The target is a DUF1508 domain-containing protein from Alphaproteobacteria: MDKLYYERRDYSVVVKNRAPPPKAWRWEIYRAGNANPIKQSPIYFDTTAAARRAGKDALKMLLNKLFA

The starting antibody Fv, numbered sequentially along each chain: VH: QVQLVQSGAEVKKPGSSVKVSCKASGGSISNFGIGWVRQAPGQGLEWVGSVILYLGLTNYARKFQGRVTITADKSSNIAYMELTSLRFEDTAVYYCARVVLGGIIVDDPDWEFELDVWGQGTTVTVSS VL: QSALTQPPSASGSPGQSVTISCTGTYNNIGGDSDVSWYQQHAGKVPKLMIFEDSKRPSGVPDRFSGSKSGNTASLTVSGLQAEDEADYYCSSSDTSLDANVFGGGTKLTVL

Folding the sequences together gives this model.
């Protein structure tokens, strides 16, 4: 597997319950091997689905900036 | 670069337990996740569960909840899958595979990722 | 609704194109979950062929392509070759099961 593939795959989105309802969820981006997030959403979301979608978009933007 | 080598075949009686090991080389299991997939004879692939050590997260398919434990030991670079209360239908090849990050992980239990490096498989046979 | 449905078999002659379908529900493919495809030759371990619906890992030939529309994902193998004879599995996450799921598999035969 090539080096660029692994570098892009070192990043993941995790949706976390960090606040009480109704806006309980945020996305966080982690680098492999690091227990602390490197980026997190500026807002909280009503549902895991909304946080997941926003986090997925944020990850794509980060990867494009780092590896474009 | 990363390779996964699994423990040898096991023959077990119903009601007993099995613990399959998965040793990584070419990378640390503290830097990626390990997933487990099984395949009964002549059947398709079935998700068992996973561990992502650096996030402190595990996931178990509901079918195996209460019977499976997935762990990892960073010092030895070995992941384990233990399945208890074995039944005849647990006869299968059990694969470990590297979970490729870039998927989406919801804080327990929802997981979305792909498996890019696979171990050679461990045949577990349950017979009386 | 918790399973992904694939045809049990597919076939084609060398040089032809074959498409394998994977139909799910709103809890998985239809809910915008990413689809992966795995190839497994007889007696071998699975190999990742497609991820994120349509992307190929390095080393996978461009004659393998993936797509997704509604509840259905598709794997197309163009320019069919003898070595493409294998079992093919789709995979996606399922929010009702809180787990990954695999399709039942499709045996591709090259005539």
């Amino acid at each position: 597997m090539d080096k660029l593939y692994y570098e892009r795959r070192d990043y993941s989105v995790v949706v976390k319950n960090r606040a009480p309802p109704p806006k309980a969820w945020r996305w966080e981006i982690y680098r492999a091997g690091n227990a602390n997030p490197i980026k997190q959403s500026p807002i909280y979301f009503d549902t895991t689905a909304a946080a997941r979608r926003a986090g997925k978009d944020a990850l794509k933007m980060l990867l494009n900036k780092l590896f474009a | 670069q990363v390779q996964l080598v699994q423990s040898g075949a096991e023959v077990k009686k119903p009601g007993s337990s099995v613990k399959v090991s998965c040793k990584a080389s070419g990378g640390s299991i503290s830097n990626f996740g390990i997933g487990w997939v099984r395949q009964a004879p002549g059947q398709g692939l079935e998700w068992v569960g996973s561990v992502i050590l650096y996030l402190g997260l595990t996931n178990y398919a509901r079918k195996f909840q209460g019977r499976v434990t997935i762990t990892a030991d960073k010092s030895s670079n070995i992941a384990y899958m233990e399945l208890t209360s074995l039944r005849f239908e647990d006869t299968a090849v059990y694969y470990c595979a590297r979970v490729v990050l870039g998927g989406i992980i919801v804080d327990d239990p929802d997981w979305e990722f792909e498996l890019d490096v696979w171990g050679q498989g461990t045949t577990v046979t349950v017979s009386s | 609704q918790s399973a992904l449905t694939q045809p049990p078999s597919a076939s084609g002659s060398p040089g032809q194109s074959v498409t394998i379908s994977c139909t799910g529900t709103y809890n998985n493919i239809g809910g915008d979950s990413d689809v992966s495809w795995y190839q497994q030759h007889a007696g071998k371990v699975p190999k990742l062929m497609i991820f994120e619906d349509s992307k190929r890992p390095s080393g996978v030939p461009d004659r393998f392509s993936g797509s997704k529309s509604g509840n259905t994902a598709s794997l197309t193998v163009s320019g069919l070759q003898a070595e493409d004879e294998a079992d093919y599995y789709c995979s996606s996450s399922d929010t009702s099961l809180d787990a990954n799921v695999f399709g039942g598999g499709t045996k591709l035969t090259v005539l």

None of these binders has been made or tested, so every structure and outcome is a prediction.

## Heavy 105

True or false: I to V at heavy position 105 boosts affinity? False; predicted affinity stays about level, so the start remains the working design. Heavy I105, in CDR-H3, makes backbone hydrogen bonds with target V13 and V15 and rests against V14. Valine, also β-branched, may do the same job, though the mutant's pose is uncertain.

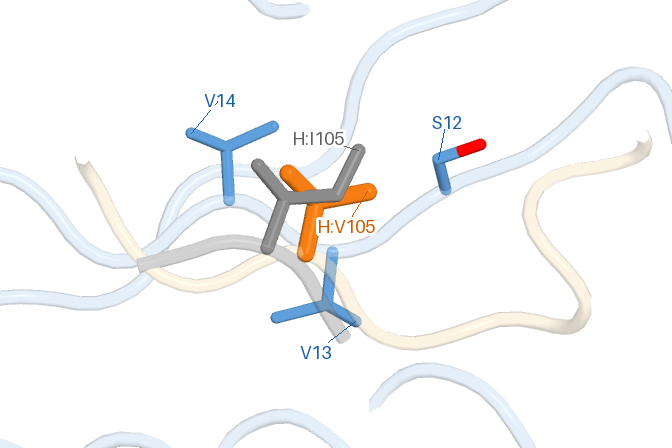
I to V at heavy 105, old side chain gray and new orange, with target S12, V13 and V14 in blue. Dashes in these pictures mark polar contacts in a single prediction; the text counts only contacts that most of the models share.

## Heavy 100, 101 and 104

Would V to M at heavy position 100, L to Y at 101 and I to Y at 104 be a step backward? Yes, predicted binding worsens. The original residues lie against target R9, A32 and the R52/K56 pair, respectively. Larger side chains may crowd these spots, but without a reliable pose that is a guess.

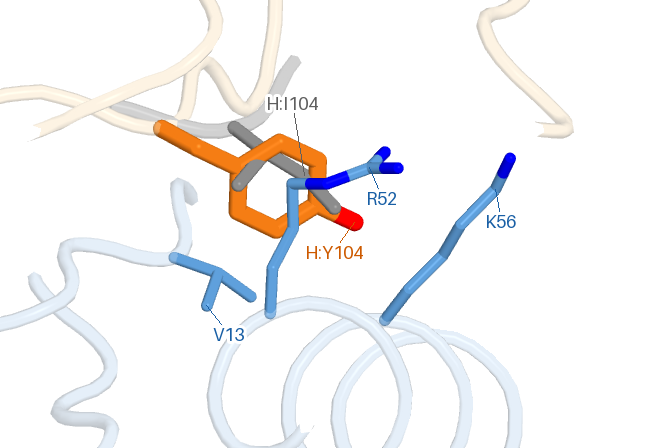
I to Y at heavy 104, with target V13, R52 and K56.

## Heavy 30 and 104

Is the mutant with S to N at heavy position 30 and I to V at 104 a poorer binder? No, it is predicted to be better, and becomes the working design. Heavy 30 only grazes target G33 either way. Heavy V104 keeps isoleucine's contacts with target R52 and K56 and adds V13. The shorter side chain may fit better between helix and strand, though neither edit is tested alone.

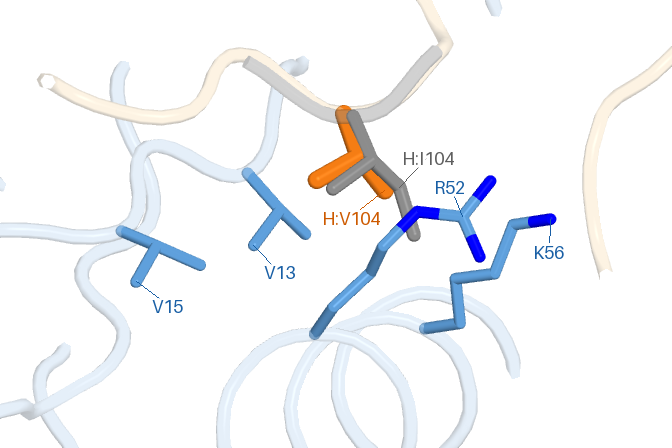
I to V at heavy 104, with target V13, V15, R52 and K56.

## Heavy 105 again

Does I to L at heavy position 105 improve or spoil binding? It seems to do neither in the prediction, so isoleucine stays. Leucine keeps the backbone bond to target V13 but loses the one to V15 and the packing against V14. The contacts don't explain why this costs so little.

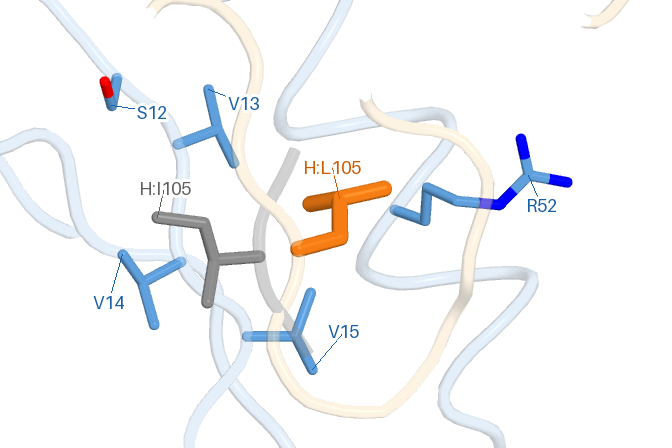
I to L at heavy 105, with target V13, V14 and V15.

## Heavy 54 and light 55

With Y to R at heavy position 54 and K to T at light position 55, does the mutant bind more tightly than the working design? No, it is predicted to bind far less tightly. Heavy Y54, in CDR-H2, covers the target loop from A32 to N34, while light K55 has no lasting contact. Trading the ring for a flexible, charged side chain is the likelier cause, but the mutant cannot be placed reliably.

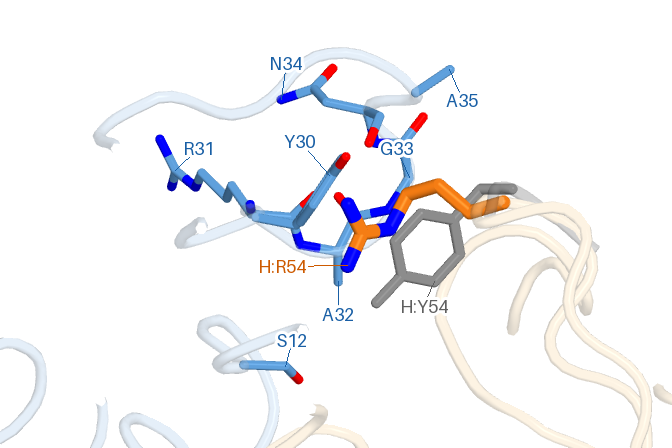
Y to R at heavy 54, overlaid on the earlier design's pose, with target A32, G33 and N34.

## Heavy 31 and 107, light 33

Would you expect weaker binding from N to K at heavy position 31, D to E at heavy 107 and S to Y at light 33? No, better binding is expected, and all three join the working design.

Heavy 31 still only brushes target A32 and G33. Heavy E107 keeps the backbone bond to target V15 and the packing against K16, but swaps a salt bridge with K16 for a hydrogen bond to the N17 backbone. Light Y33 leans on target R52, which serine hardly reaches. Longer reach at either site could be what helps.

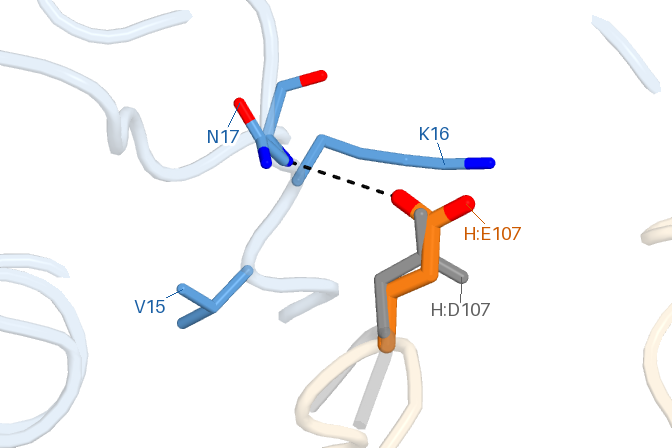
D to E at heavy 107, with target V15, K16 and N17.

## Heavy 109

True or false: P to G at heavy position 109 raises affinity? True, predicted affinity rises sharply, and the edit is kept. Neither residue holds a contact with the target, and light E52's new packing against target R9 seems too little to explain the gain. Replacing rigid proline with flexible glycine may let CDR-H3 settle into a better shape.

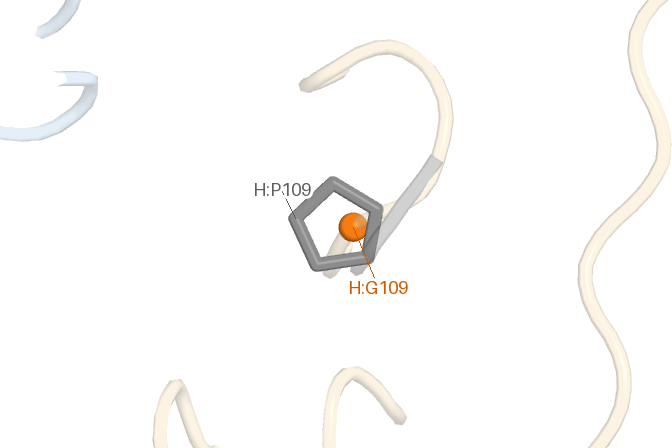
P to G at heavy 109, with no target residue close enough to show.

## Heavy 102

Would G to L at heavy position 102 set the binder back? Yes, predicted binding is far worse. Glycine sits lightly beside target R9, Y11, S12 and L59. Leucine presses against Y5, R8 and R9, but heavy R98 loses target Y6 and ends up near the like-charged R9, while heavy V100 loses target Y5. The added bulk appears to displace its neighbors.

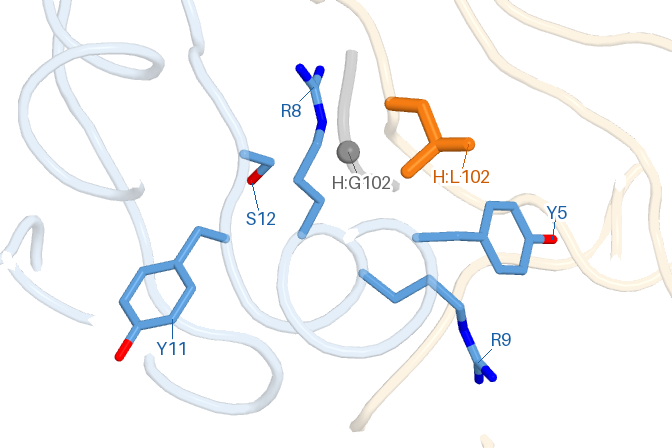
G to L at heavy 102, with target Y5, R8 and R9.

## Light 31 and 100

Do G to D at light position 31 and N to H at light 100 make a poorer binder? No, a roughly equivalent one is predicted, and neither is kept. Light D31 forms salt bridges with target R52 and R53, where glycine only skims R52. However, heavy E112 and light D32 lose their own bonds to R52, so gains and losses may cancel. Light 100 makes no steady contact either way.

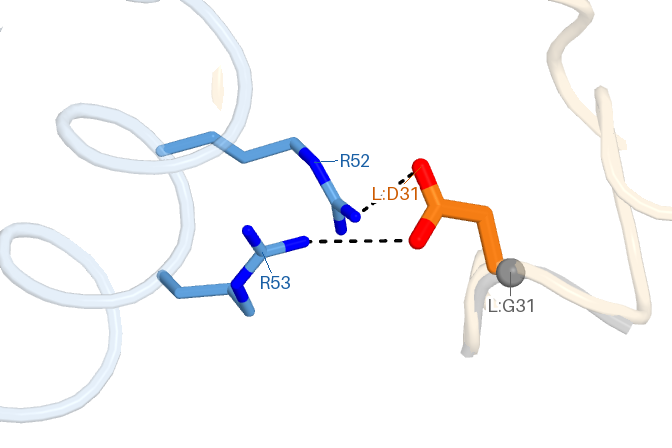
G to D at light 31, with target R52 and R53.

## Heavy 106 and light 31

Does V to E at heavy position 106, paired with G to D at light 31, help or harm binding? It is predicted to harm it. Light D31 again takes target R52 from its earlier partners. Heavy V106 nestles against target V15 and T48, which glutamate scarcely touches. The previous mutant tolerates light D31, so suspicion falls on putting a charge where a hydrophobic side chain fits.

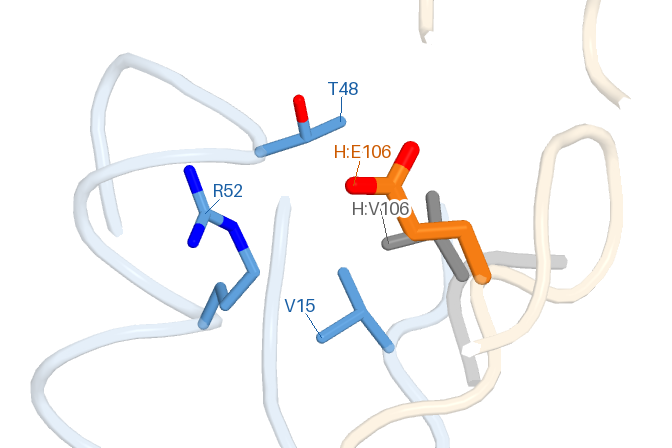
V to E at heavy 106, with target V15, T48 and R52.

## Heavy 103

Does G to A at heavy position 103 make binding tighter? No, modelled binding is weaker. The backbone bond to target V13 survives, alanine adds contact with target K56, and heavy L101 gains target S12. These contacts don't explain the loss; perhaps the loop needs a backbone shape that glycine adopts more easily.

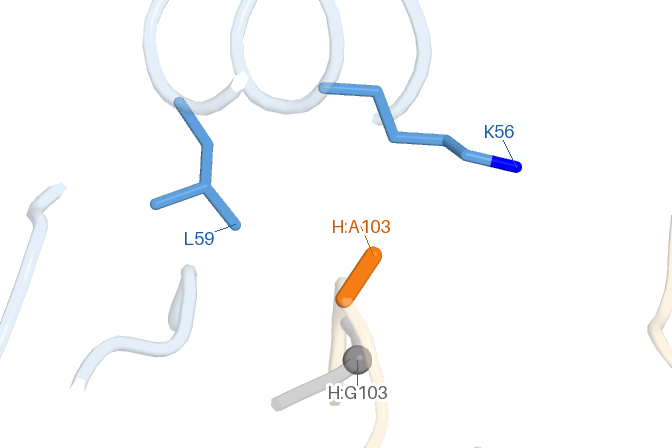
G to A at heavy 103, with target K56 and L59.

## Heavy 102 and 106

Should we anticipate weaker binding from G to L at heavy position 102 with V to E at 106? Yes, far weaker binding is predicted. Leucine presses on target R9, which glycine only grazes, and glutamate again gives up valine's packing against V15 and T48. Packing also disappears between heavy R98 and target Y6, and between light E52 and target R9. Both edits plausibly contribute.

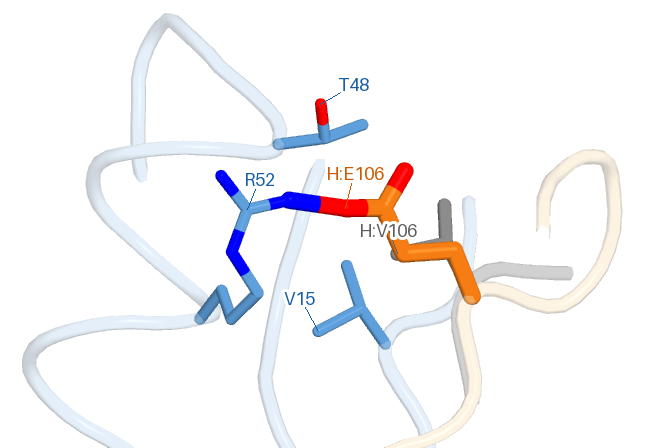
V to E at heavy 106, beside target V15, T48 and R52.

## Heavy 102, 105 and 106

True or false: G to L at heavy position 102, I to V at 105 and V to E at 106 together boost affinity? False; predicted affinity falls.

The loop slips by one residue along the target strand. Heavy L102 now bonds to target V13, heavy V104 takes over I105's backbone bonds, and heavy V105 fills V106's place against target V15 and T48. Heavy E106 then forms a salt bridge with target K16. This shift may explain why the loss is smaller than in the previous mutant.

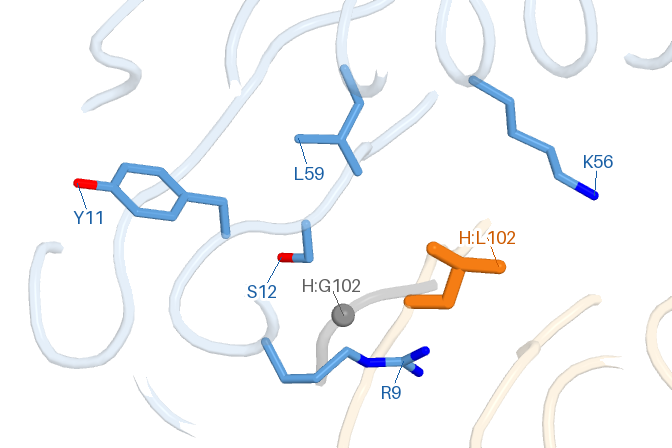
G to L at heavy 102, with target R9, Y11, S12, K56 and L59.

## Heavy 102, 106 and 114

Would G to L at heavy position 102, V to L at 106 and E to K at 114 be a step backward? Yes, a large one in predicted binding. Heavy L106 retains target V15 and T48 and adds W25, but heavy K114 replaces a salt bridge to target R9 with a like charge. Heavy L102 hardly touches the target, and heavy R98 and V100 again lose target Y6 and Y5. Repulsion may compound the trouble seen with L102 alone.

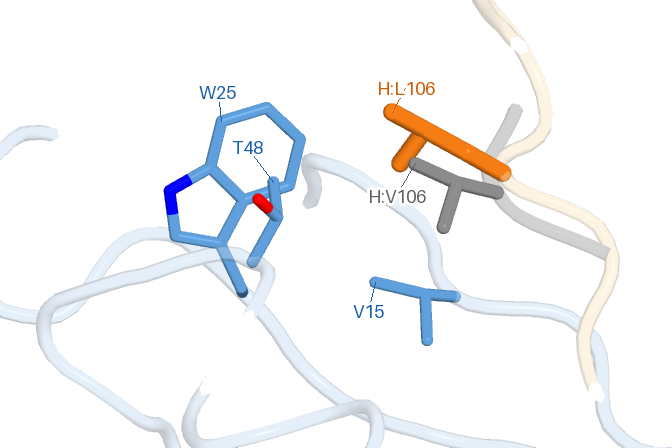
V to L at heavy 106, with target V15, W25 and T48.

## Heavy 30, 54 and 103

Is the mutant with N to D at heavy position 30, Y to M at 54 and G to S at 103 a poorer binder? Yes, it is predicted to be much poorer. Heavy 30 stays peripheral, methionine keeps tyrosine's contacts with target A32 and G33 and adds N34, and serine keeps the backbone bond to target V13. The contacts offer no explanation, though earlier mutants lacking this tyrosine or glycine also suffer.

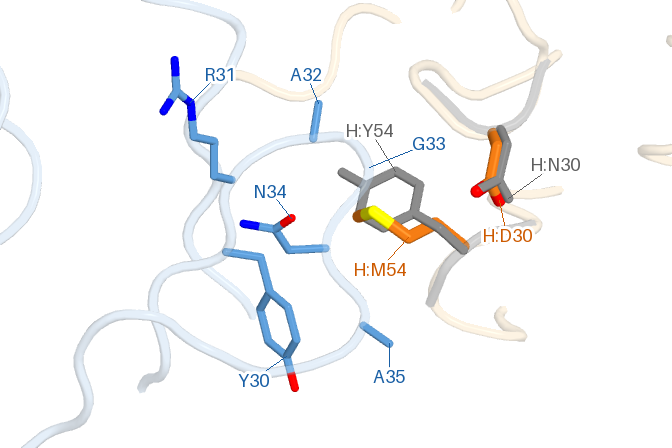
Y to M at heavy 54 and N to D at heavy 30, with target Y30 through A35.

## Heavy 54, 55 and 107

Do Y to Q at heavy position 54, L to M at 55 and E to D at 107 improve or spoil binding? They are predicted to spoil it. Glutamine adds hydrogen bonds to the target backbone at R31, G33 and N34. Methionine keeps leucine's contact with target V14 but loses Y30, and aspartate trades the N17 bond back for the K16 salt bridge. The new polar contacts apparently do not repay the losses, though no single edit can be blamed.

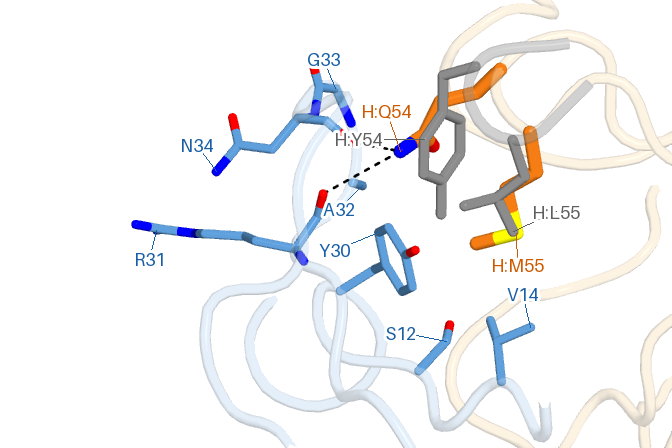
Y to Q at heavy 54 and L to M at heavy 55, with target V14 and Y30 through N34.

## What the predictions favor

The best design, predicted to bind far better than the start, carries heavy N30, K31, V104, E107 and G109 plus light Y33: VH: QVQLVQSGAEVKKPGSSVKVSCKASGGSINKFGIGWVRQAPGQGLEWVGSVILYLGLTNYARKFQGRVTITADKSSNIAYMELTSLRFEDTAVYYCARVVLGGVIVEDGDWEFELDVWGQGTTVTVSS VL: QSALTQPPSASGSPGQSVTISCTGTYNNIGGDYDVSWYQQHAGKVPKLMIFEDSKRPSGVPDRFSGSKSGNTASLTVSGLQAEDEADYYCSSSDTSLDANVFGGGTKLTVL

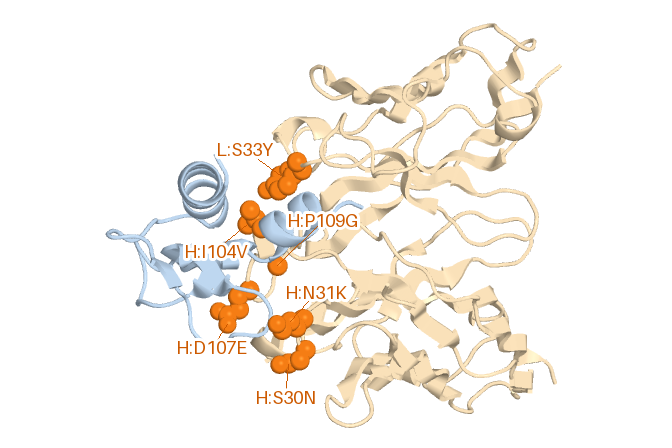
The final complex, target pale blue and binder pale orange, with changed side chains as orange spheres.

The predictions favor a CDR-H3 that pairs with the target strand at V13 and V15 through the backbone of heavy 103, 105 and 107. Compact hydrophobic side chains suit heavy 104 and 106, while 105 accepts isoleucine, valine or leucine. Glycine is preferred at heavy 102, 103 and 109. Nearby, aromatic heavy Y54 covers target A32 and G33, and hydrophobic heavy L55 meets V14 and Y30.

The target's basic residues take acidic partners: heavy E114 and light E52 for R9, heavy E112 for R52 and K56, and light D34 for K56. Light Y33 adds packing against target R52, while another acid there brings no evident gain.

The predictions argue against enlarging heavy 102 or 103. Less directly, from combined edits, they also discourage glutamate at heavy 106, lysine at heavy 114 and replacing heavy Y54.